A nanobody against a Megasphaera PemK/MazF family toxin

Target, a type II toxin-antitoxin system PemK/MazF family toxin from Megasphaera: MVEIGEILWLRMRFNNDPGTISKTKHPYVVIRKSELGFIEVGQLDSLQGKEYKVAFKSNHLVRCKGQSAITKDGYIQMDNCFMIDDYDELSKYSRGKLTDVLTKDIVSHYNEYQSNNEISENKTVYLPKEEVEALNDT

Starting binder, a nanobody of 118 residues: EVKLVESGGGLVQPGGSLRLSCAASGFTISPNNMGWYRQTPGKQRDLVADIRNGVVLVYGDSVKGRFTISRDNTKNTVYLQMNSLKPEDTAVYYCAAEVVSGGYTTYWGQGTQVTVSS

The two are predicted to dock like this:
């Protein structure tokens, strides 16, 4: 079982136009575990060349200083909703965990944003276990 | 006060159809995970369908192609259209919500009985 704050390295299917599959694995931070059998994750994007992104209230800055699990500064978009089935073997994609302090900050921001803002259909993605495995087990 | 009220259950013959409604009050459905679950005596609640942000997340394997979850944000209501009903669909159907409000809280309705019998 994965824990909140763990970083999963995954290829993902996006529910954007034209709906795409990521070319490589990308880091996703576990933000929430649902009692209904899902986890919610945040895509950790690189800040390089995108420093202006920190000005948006929907983005959460993630500094790598003090974090053994990441090597570059990044951000997480709070206006995206990525959901995955919560199952035991998810832990095979884990490559570390953020500190509890940073994790709590991310979780607090995500909950506040999601409760106060409408999330669009094209920013909502769900991957069932079978699809996670098909995309990520080679 | 968060409240979920199911309606539309009843007795129906095999092959028939029913439409369940879940009227939500005390919160808006649009940012929240909304779903239908069902339970037969002595068993766990089984997932039937979930929807979030207008995206259908999942259907239970036994209901795919026969059941459709939908929502109407203006009526703050979630629906379950059940077609080609079978005796094995007989259960109490529960509406569930995972409501985001500074944290997450799961709410359940009281359930509505669906009975499929000749």
């Amino acid at each position: 079982m994965v824990e909140i704050g763990e970083i999963l390295w995954l290829r993902m299917r996006f529910n954007n136009d034209p709906g795409t599959i990521s070319k490589t694995k990308h880091p996703y931070v576990v933000i929430r575990k649902s009692e209904l059998g899902f986890i919610e994750v945040g895509q950790l994007d690189s800040l390089q060349g995108k420093e202006y992104k920190v000005a948006f209230k929907s983005n959460h800055l993630v500094r790598c200083k003090g974090q053994s699990a990441i090597t570059k500064d990044g951000y997480i978009q709070m206006d995206n909703c990525f959901m995955i089935d919560d199952y035991d073997e998810l832990s095979k994609y884990s490559r570390g965990k953020l500190t509890d302090v940073l994790t709590k900050d991310i979780v607090s921001h995500y909950n506040e944003y999601q409760s106060n803002n409408e999330i669009s259909e094209n920013k909502t993605v769900y991957l069932p276990k079978e699809e996670v495995e098909a995309l990520n087990d080679t | 006060e968060v409240k979920l009220v199911e309606s539309g259950g009843g007795l129906v013959q095999p092959g028939g159809s029913l439409r369940l409604s879940c009227a939500a009050s005390g919160f808006t459905i649009s940012p929240n995970n909304m779903g239908w679950y069902r339970q037969t005596p002595g068993k766990q609640r089984d997932l039937v369908a979930d929807i979030r942000n207008g995206v259908v997340l999942v259907y239970g394997d036994s209901v795919k192609g026969r059941f459709t979850i939908s929502r109407d944000n203006t009526k703050n209501t979630v629906y379950l259209q059940m077609n080609s009903l079978k005796p094995e669909d007989t259960a109490v159907y529960y509406c569930a919500a995972e409501v985001v409000s500074g944290g997450y809280t799961t709410y359940w309705g009281q359930g509505t009985q669906v009975t499929v019998s000749s």

The site on the target combined a nonpolar patch (Leu36, Phe38, Cys81, Met83) with the charges of Arg32, Glu35, Glu40 and Asp85, and with a stretch of helix, loop and strand from Asn111 to Tyr126. The nanobody initially met it through two of its three complementarity-determining loops, CDR2 and CDR3, and through framework residues Tyr37 and Trp108.

All structures and outcomes described here were computed, and none came from an assay. Numbering is sequential along each chain and follows no antibody scheme. Each variant was compared with its parent, the best design up to that point, and was carried forward only if it improved on it.

1. Val100His, in CDR3, was predicted to be inconsequential. Valine had rested against the target's Asn111 and Ser115. Histidine instead hydrogen-bonded to target Arg32 and reached Ser115 through a backbone hydrogen bond, apparently an even exchange of packing for polar contact.

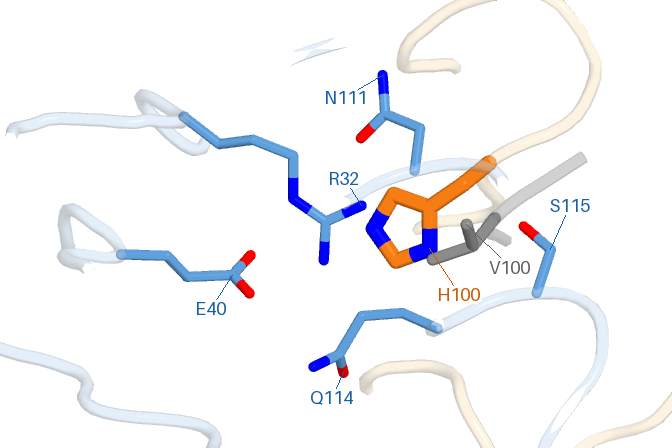
Val100His near target Arg32, Asn111 and Ser115, with the old side chain in gray, the new in orange and target residues in blue. These views use one predicted model apiece and draw its polar contacts as dashes; the text counts only contacts that most of the models share.

2. The variant combining Val58Ala in CDR2 with Tyr104Glu in CDR3 was predicted to bind about as tightly as the parent. Alanine gave up valine's contact with target Tyr126. Glutamate replaced tyrosine's hydrogen bond to target Arg32 with a salt bridge but no longer touched Asn111. The charge pair may have offset the lost packing.

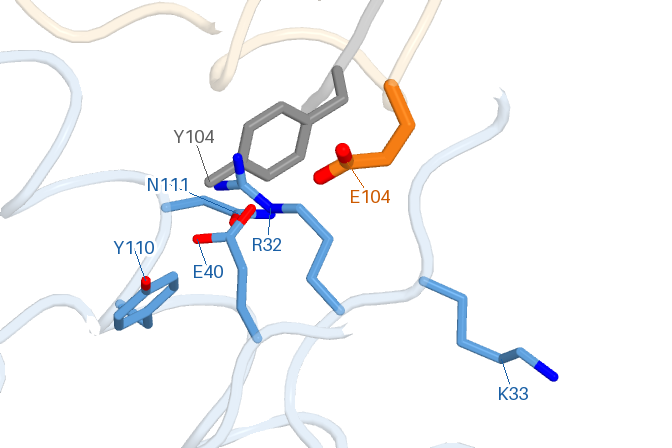
Tyr104Glu beside target Arg32, Glu40 and Asn111.

3. With Ser101Asn, in CDR3, the interaction was expected to be essentially unaffected. Serine only grazed target Ser115 and asparagine made no lasting contact, so there seemed little to gain or lose.

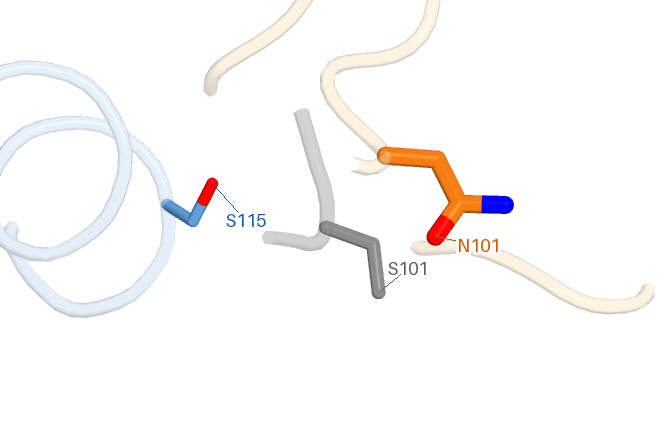
Ser101Asn with target Ser115.

4. Arg52Gln with Asn53Ser, both in CDR2, was computed to be severely detrimental. Arginine had formed a salt bridge with target Glu40 and lain against Cys81 and Met83, while asparagine had touched target Ile119 and hydrogen-bonded to Thr124. The variant could not be placed reliably on the target, leaving its contacts unknown. Removing the charge and shortening both side chains plausibly dismantled an anchor, although neither replacement could be blamed alone.

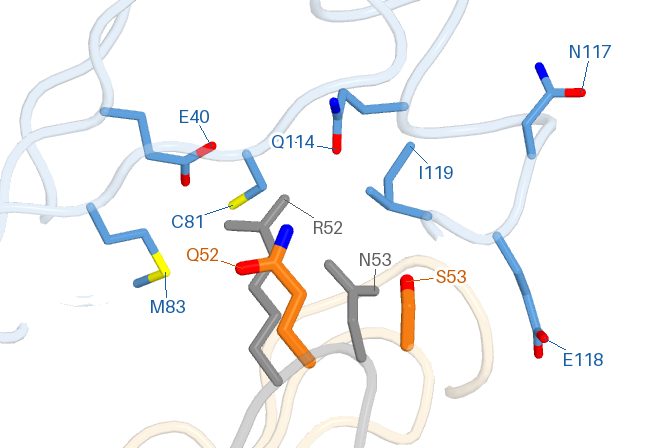
Arg52Gln and Asn53Ser among target Glu40, Cys81, Met83 and Ile119.

5. The variant bearing Pro31Asn in CDR1 and Arg52Lys was predicted to bind more tightly, and it became the parent. Proline had scarcely reached the target, whereas asparagine hydrogen-bonded to the backbone of target Gln114, Asn117 and Ile119 and touched Glu118. An amide is well suited to the free backbone groups where a helix gives way to a loop. Lysine lost arginine's hydrogen bond to target Gln114 but kept the Glu40 salt bridge and the contacts with Cys81 and Met83, still near the like charge of Arg32. The two contributions were not separated.

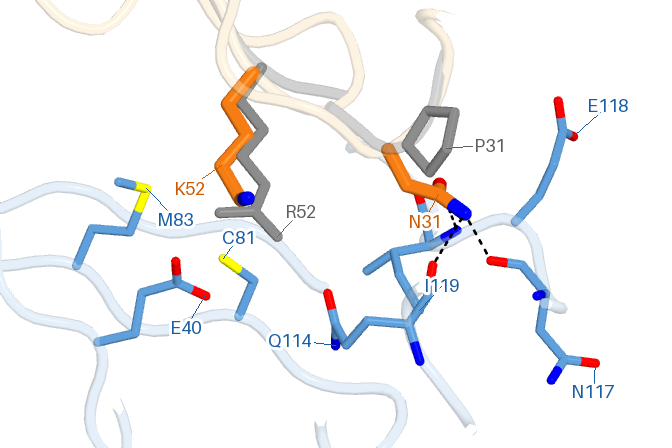
Pro31Asn and Arg52Lys with target Glu40, Met83, Gln114, Asn117 and Ile119.

6. Ser101Thr left the modelled interaction much as it was. Neither side chain held a steady contact with the target, so the added methyl group apparently had nothing to engage.

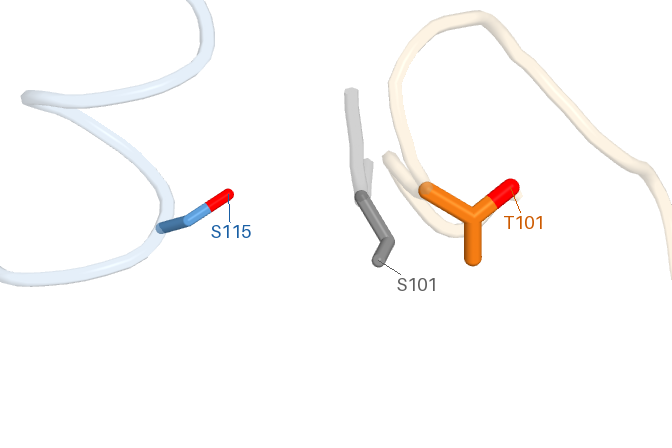
Ser101Thr alongside target Ser115.

7. Asn33Phe in CDR1 with Glu98Asp in CDR3 was predicted to be beneficial, and both were carried forward. Phenylalanine settled against target Leu36 and Phe38, which asparagine had only brushed. Aspartate kept the hydrogen bond to target Ser34, gave up those to the backbone of Glu35 and Leu36, and formed a salt bridge with Arg32. Binder Thr106 and Trp108 also gained contact with target Leu36, although binder Asn31 lost some hydrogen bonds. Better cover of the nonpolar patch, the charge pair or both could have been responsible.

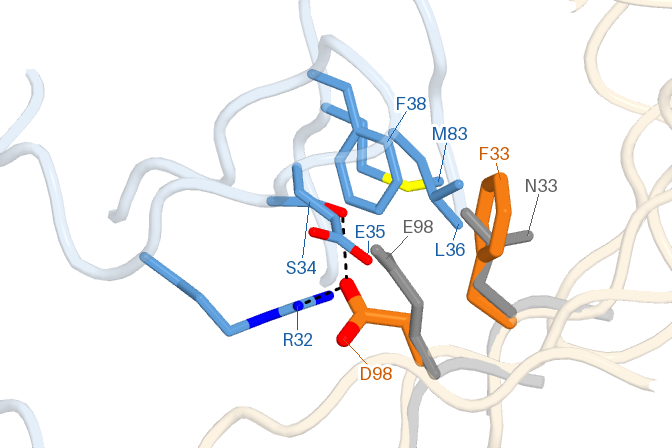
Asn33Phe and Glu98Asp with target Arg32, Ser34, Leu36 and Phe38.

8. The CDR3 variant Thr106Asn was predicted to bind less tightly than the parent. Threonine had lain against target Leu36, but asparagine touched Glu35 instead. Binder Trp108 also left that leucine, and binder Asp98 lost its salt bridge. An amide was probably a poorer neighbour for leucine than threonine's methyl group.

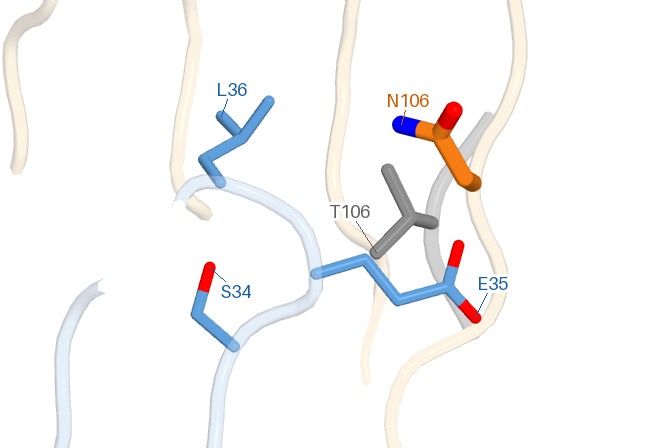
Thr106Asn beside target Ser34, Glu35 and Leu36.

9. With Phe33Ser and the CDR2 replacement Val55Gly, the interaction was expected to be disfavoured. Serine still touched target Phe38 but not Leu36, and glycine forfeited valine's packing against target Glu121 and Thr124. Binder Lys52 also lost its hold on target Glu40 and Cys81. Trimming both side chains seemed to loosen the fit beyond the replaced positions.

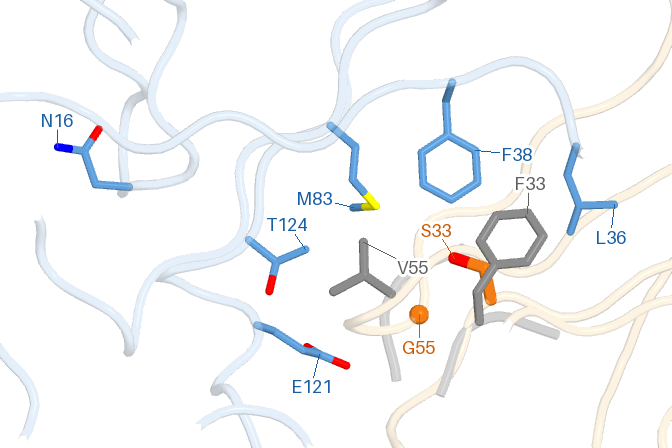
Phe33Ser and Val55Gly with target Leu36, Phe38, Glu121 and Thr124.

10. Thr106Arg was computed to be detrimental. Arginine kept contact with target Leu36 but formed no salt bridge with neighbouring Glu35. Binder Trp108 parted from the leucine, and binder Asp98 lost its bonds to target Arg32 and Ser34, suggesting that the long side chain disturbed its neighbours.

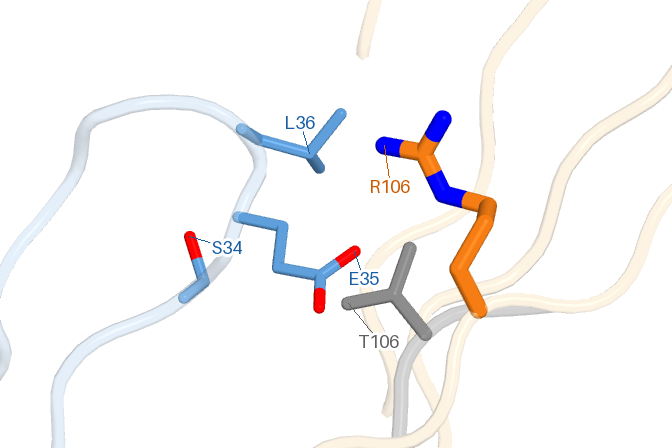
Thr106Arg near target Ser34, Glu35 and Leu36.

11. The variant carrying Asn31Thr and Val55Tyr had about the same predicted affinity as the parent. Threonine touched target Glu118 in place of the hydrogen bond that asparagine made, in this parent, to the backbone of target Ser115. Tyrosine kept valine's contact with target Thr124 but not Glu121. Binder Asp98 lost its salt bridge without evident net cost.

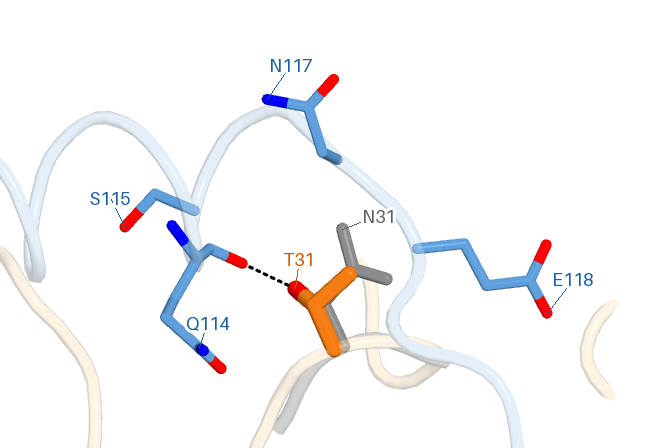
Asn31Thr among target Gln114, Ser115, Asn117 and Glu118.

12. Thr106Tyr strongly disfavoured the modelled interaction. Like threonine, tyrosine touched target Leu36, but binder Trp108 again lost that contact, while binder Asn31 regained hydrogen bonds to the target backbone. The ring may have been too bulky here, though the contacts did not explain so large a loss.

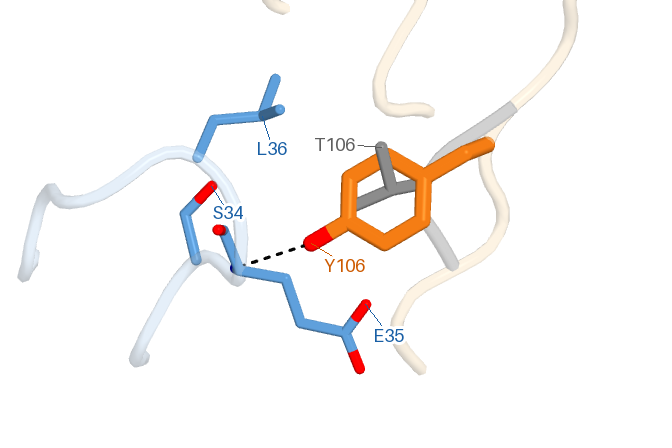
Thr106Tyr with target Ser34, Glu35 and Leu36.

13. Val55Tyr with Leu57Arg, both in CDR2, was predicted to be detrimental. Tyrosine left target Glu121, kept Thr124 and added Asn16 and Tyr126, while arginine took leucine's place against target Met83 and Tyr126. Because Val55Tyr had been tolerated in variant 11, a charge on this largely nonpolar surface was the likelier cause, but Leu57Arg was not tried alone.

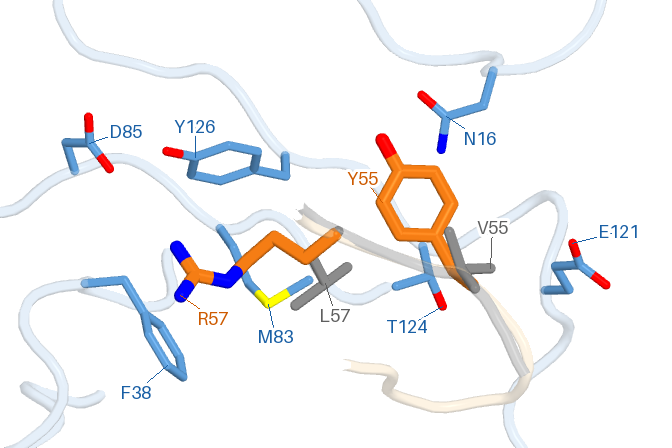
Val55Tyr and Leu57Arg with target Asn16, Met83, Thr124 and Tyr126.

14. The Val55Asn variant was predicted to bind far less tightly than the parent. Asparagine retained contact with target Glu121 but not Thr124. Binder Asn53 also lost its packing and hydrogen bond to that threonine, and binder Leu57 left target Met83. Nonpolar packing at position 55 thus appeared to seat the surrounding loop in a way that an amide of similar size could not.

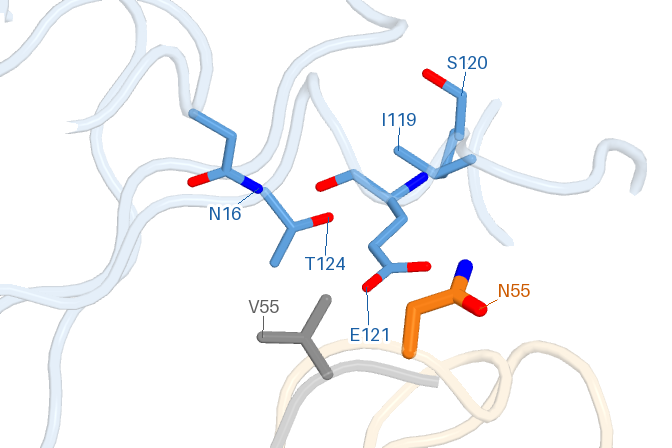
Val55Asn near target Ile119, Glu121 and Thr124.

15. With Phe33Gln, the interaction was expected to be largely unaffected. Glutamine lay against target Leu36 and Phe38 as phenylalanine had, and binder Asp50 gained contact with the latter. Reaching both residues may have mattered more than having an aromatic ring.

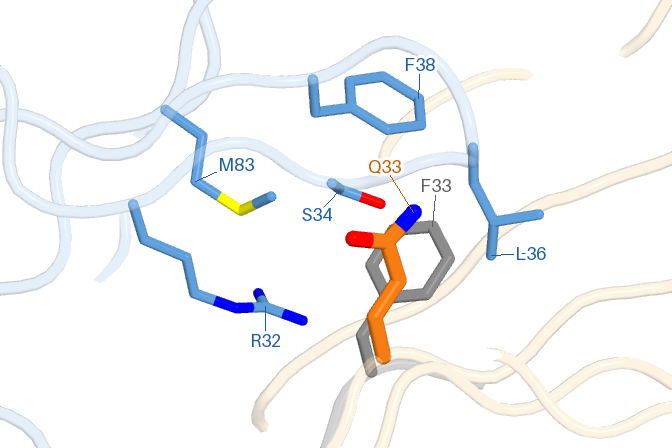
Phe33Gln beside target Leu36, Phe38 and Met83.

16. Val58Lys was computed to be beneficial and was carried forward. Lysine preserved valine's contact with target Tyr126 and added a salt bridge to Asp85. With no other contact changed, the gain most likely came from a side chain long enough to lie along the ring and bring a positive charge to the carboxylate.

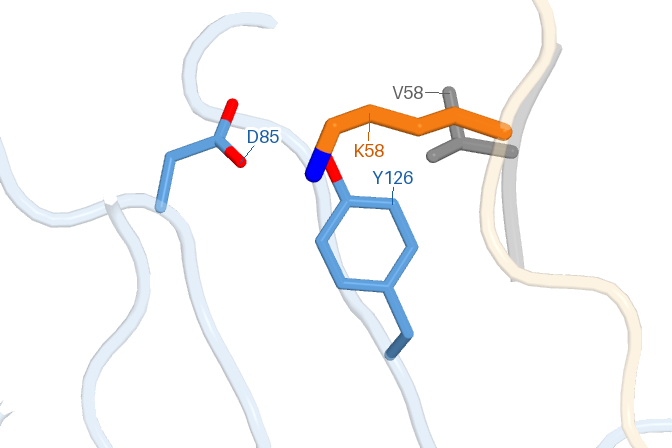
Val58Lys with target Asp85 and Tyr126.

17. The variant combining Asn31Ile and Asn53Tyr had a lower predicted affinity than the parent. Isoleucine rested on target Ser115 and Glu118, which asparagine only skimmed in this parent. Tyrosine added contacts with target Cys81 and Glu118 and hydrogen-bonded to Gln114 instead of Thr124. Broader contact did not help, perhaps because small polar side chains suited this part of the target better.

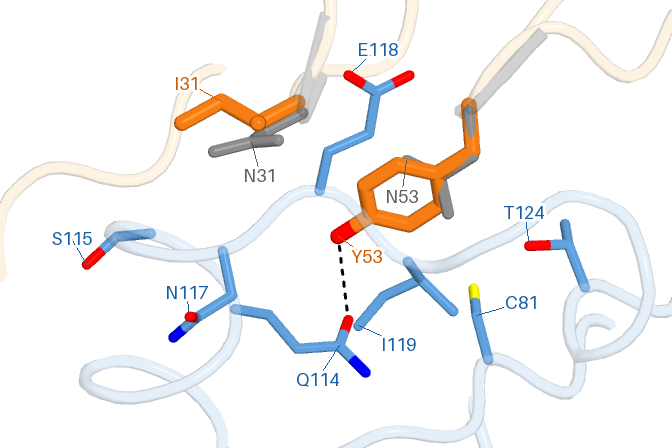
Asn31Ile and Asn53Tyr among target Cys81, Gln114, Ser115, Glu118 and Thr124.

18. Ser101Thr, made in the current parent, favoured the modelled interaction and was retained. Serine had grazed target Ser115, and threonine made no steady contact. Elsewhere, binder Tyr104 gained contact with target Ser34 and a hydrogen bond to Glu40, binder Thr106 reached target Glu35, and binder Asp98 lost its salt bridge. The effect was probably an indirect adjustment of CDR3. Since the same replacement was neutral in variant 6, it appeared to depend on the intervening changes.

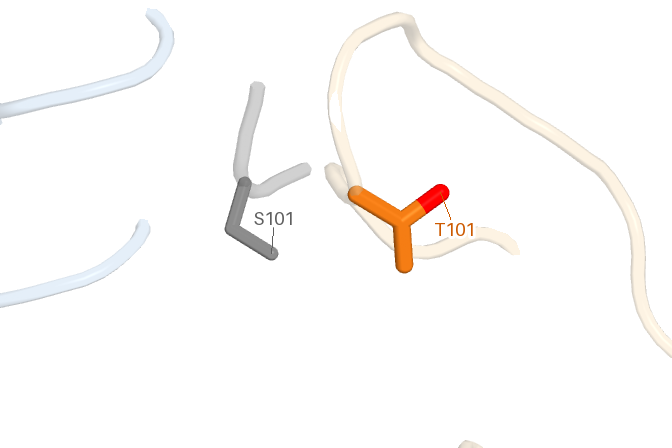
Ser101Thr, with the old binder laid onto the new pose.

Variant 18 was the best design, with a confidently modelled interface and far better predicted binding than the start. It carried Pro31Asn, Asn33Phe, Arg52Lys, Val58Lys, Glu98Asp and Ser101Thr.

Final sequence: EVKLVESGGGLVQPGGSLRLSCAASGFTISNNFMGWYRQTPGKQRDLVADIKNGVVLKYGDSVKGRFTISRDNTKNTVYLQMNSLKPEDTAVYYCAADVVTGGYTTYWGQGTQVTVSS

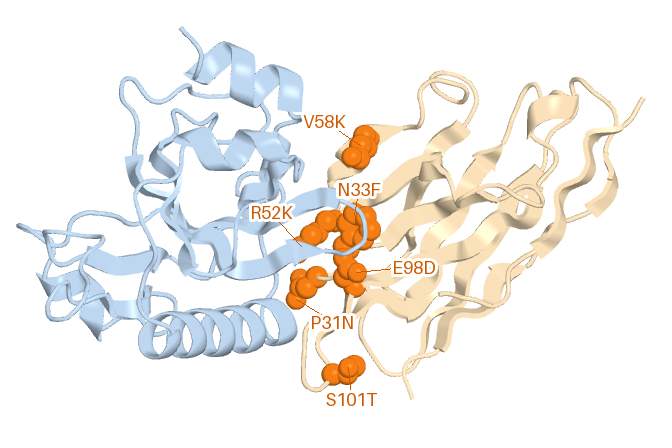
The whole final complex, with the target in pale blue, the binder in pale orange and side chains that differ from the start as orange spheres.

Against this target, the predictions favoured a CDR2 that combined charge pairing with close packing. Lysines at binder positions 52 and 58 paired with target Glu40 and Asp85 while lying against Met83 and Tyr126, respectively. Between them, binder Asn53 and Val55 held target Thr124, and binder Leu57 covered target Met83 and Tyr126. In CDR1, the favoured design had an amide at 31 to meet the target backbone, though threonine was tolerated in one pairing, and a side chain at 33 large enough to span target Leu36 and Phe38.

In CDR3, the predictions favoured compact Thr106, which shared target Leu36 with framework Tyr37 and Trp108. Binder Asp98 and Tyr104 supplied hydrogen bonds to target Ser34 and Glu40, and binder Thr101 helped only in the later background. A salt bridge to target Arg32 seemed dispensable. The clearest replacements to avoid were asparagine at 55 and asparagine, arginine or tyrosine at 106. Paired variants also argued, less specifically, against a charge at 57, shorter neutral residues at 52 and 53, trimming both 33 and 55, and bulkier, less polar residues at 31 and 53.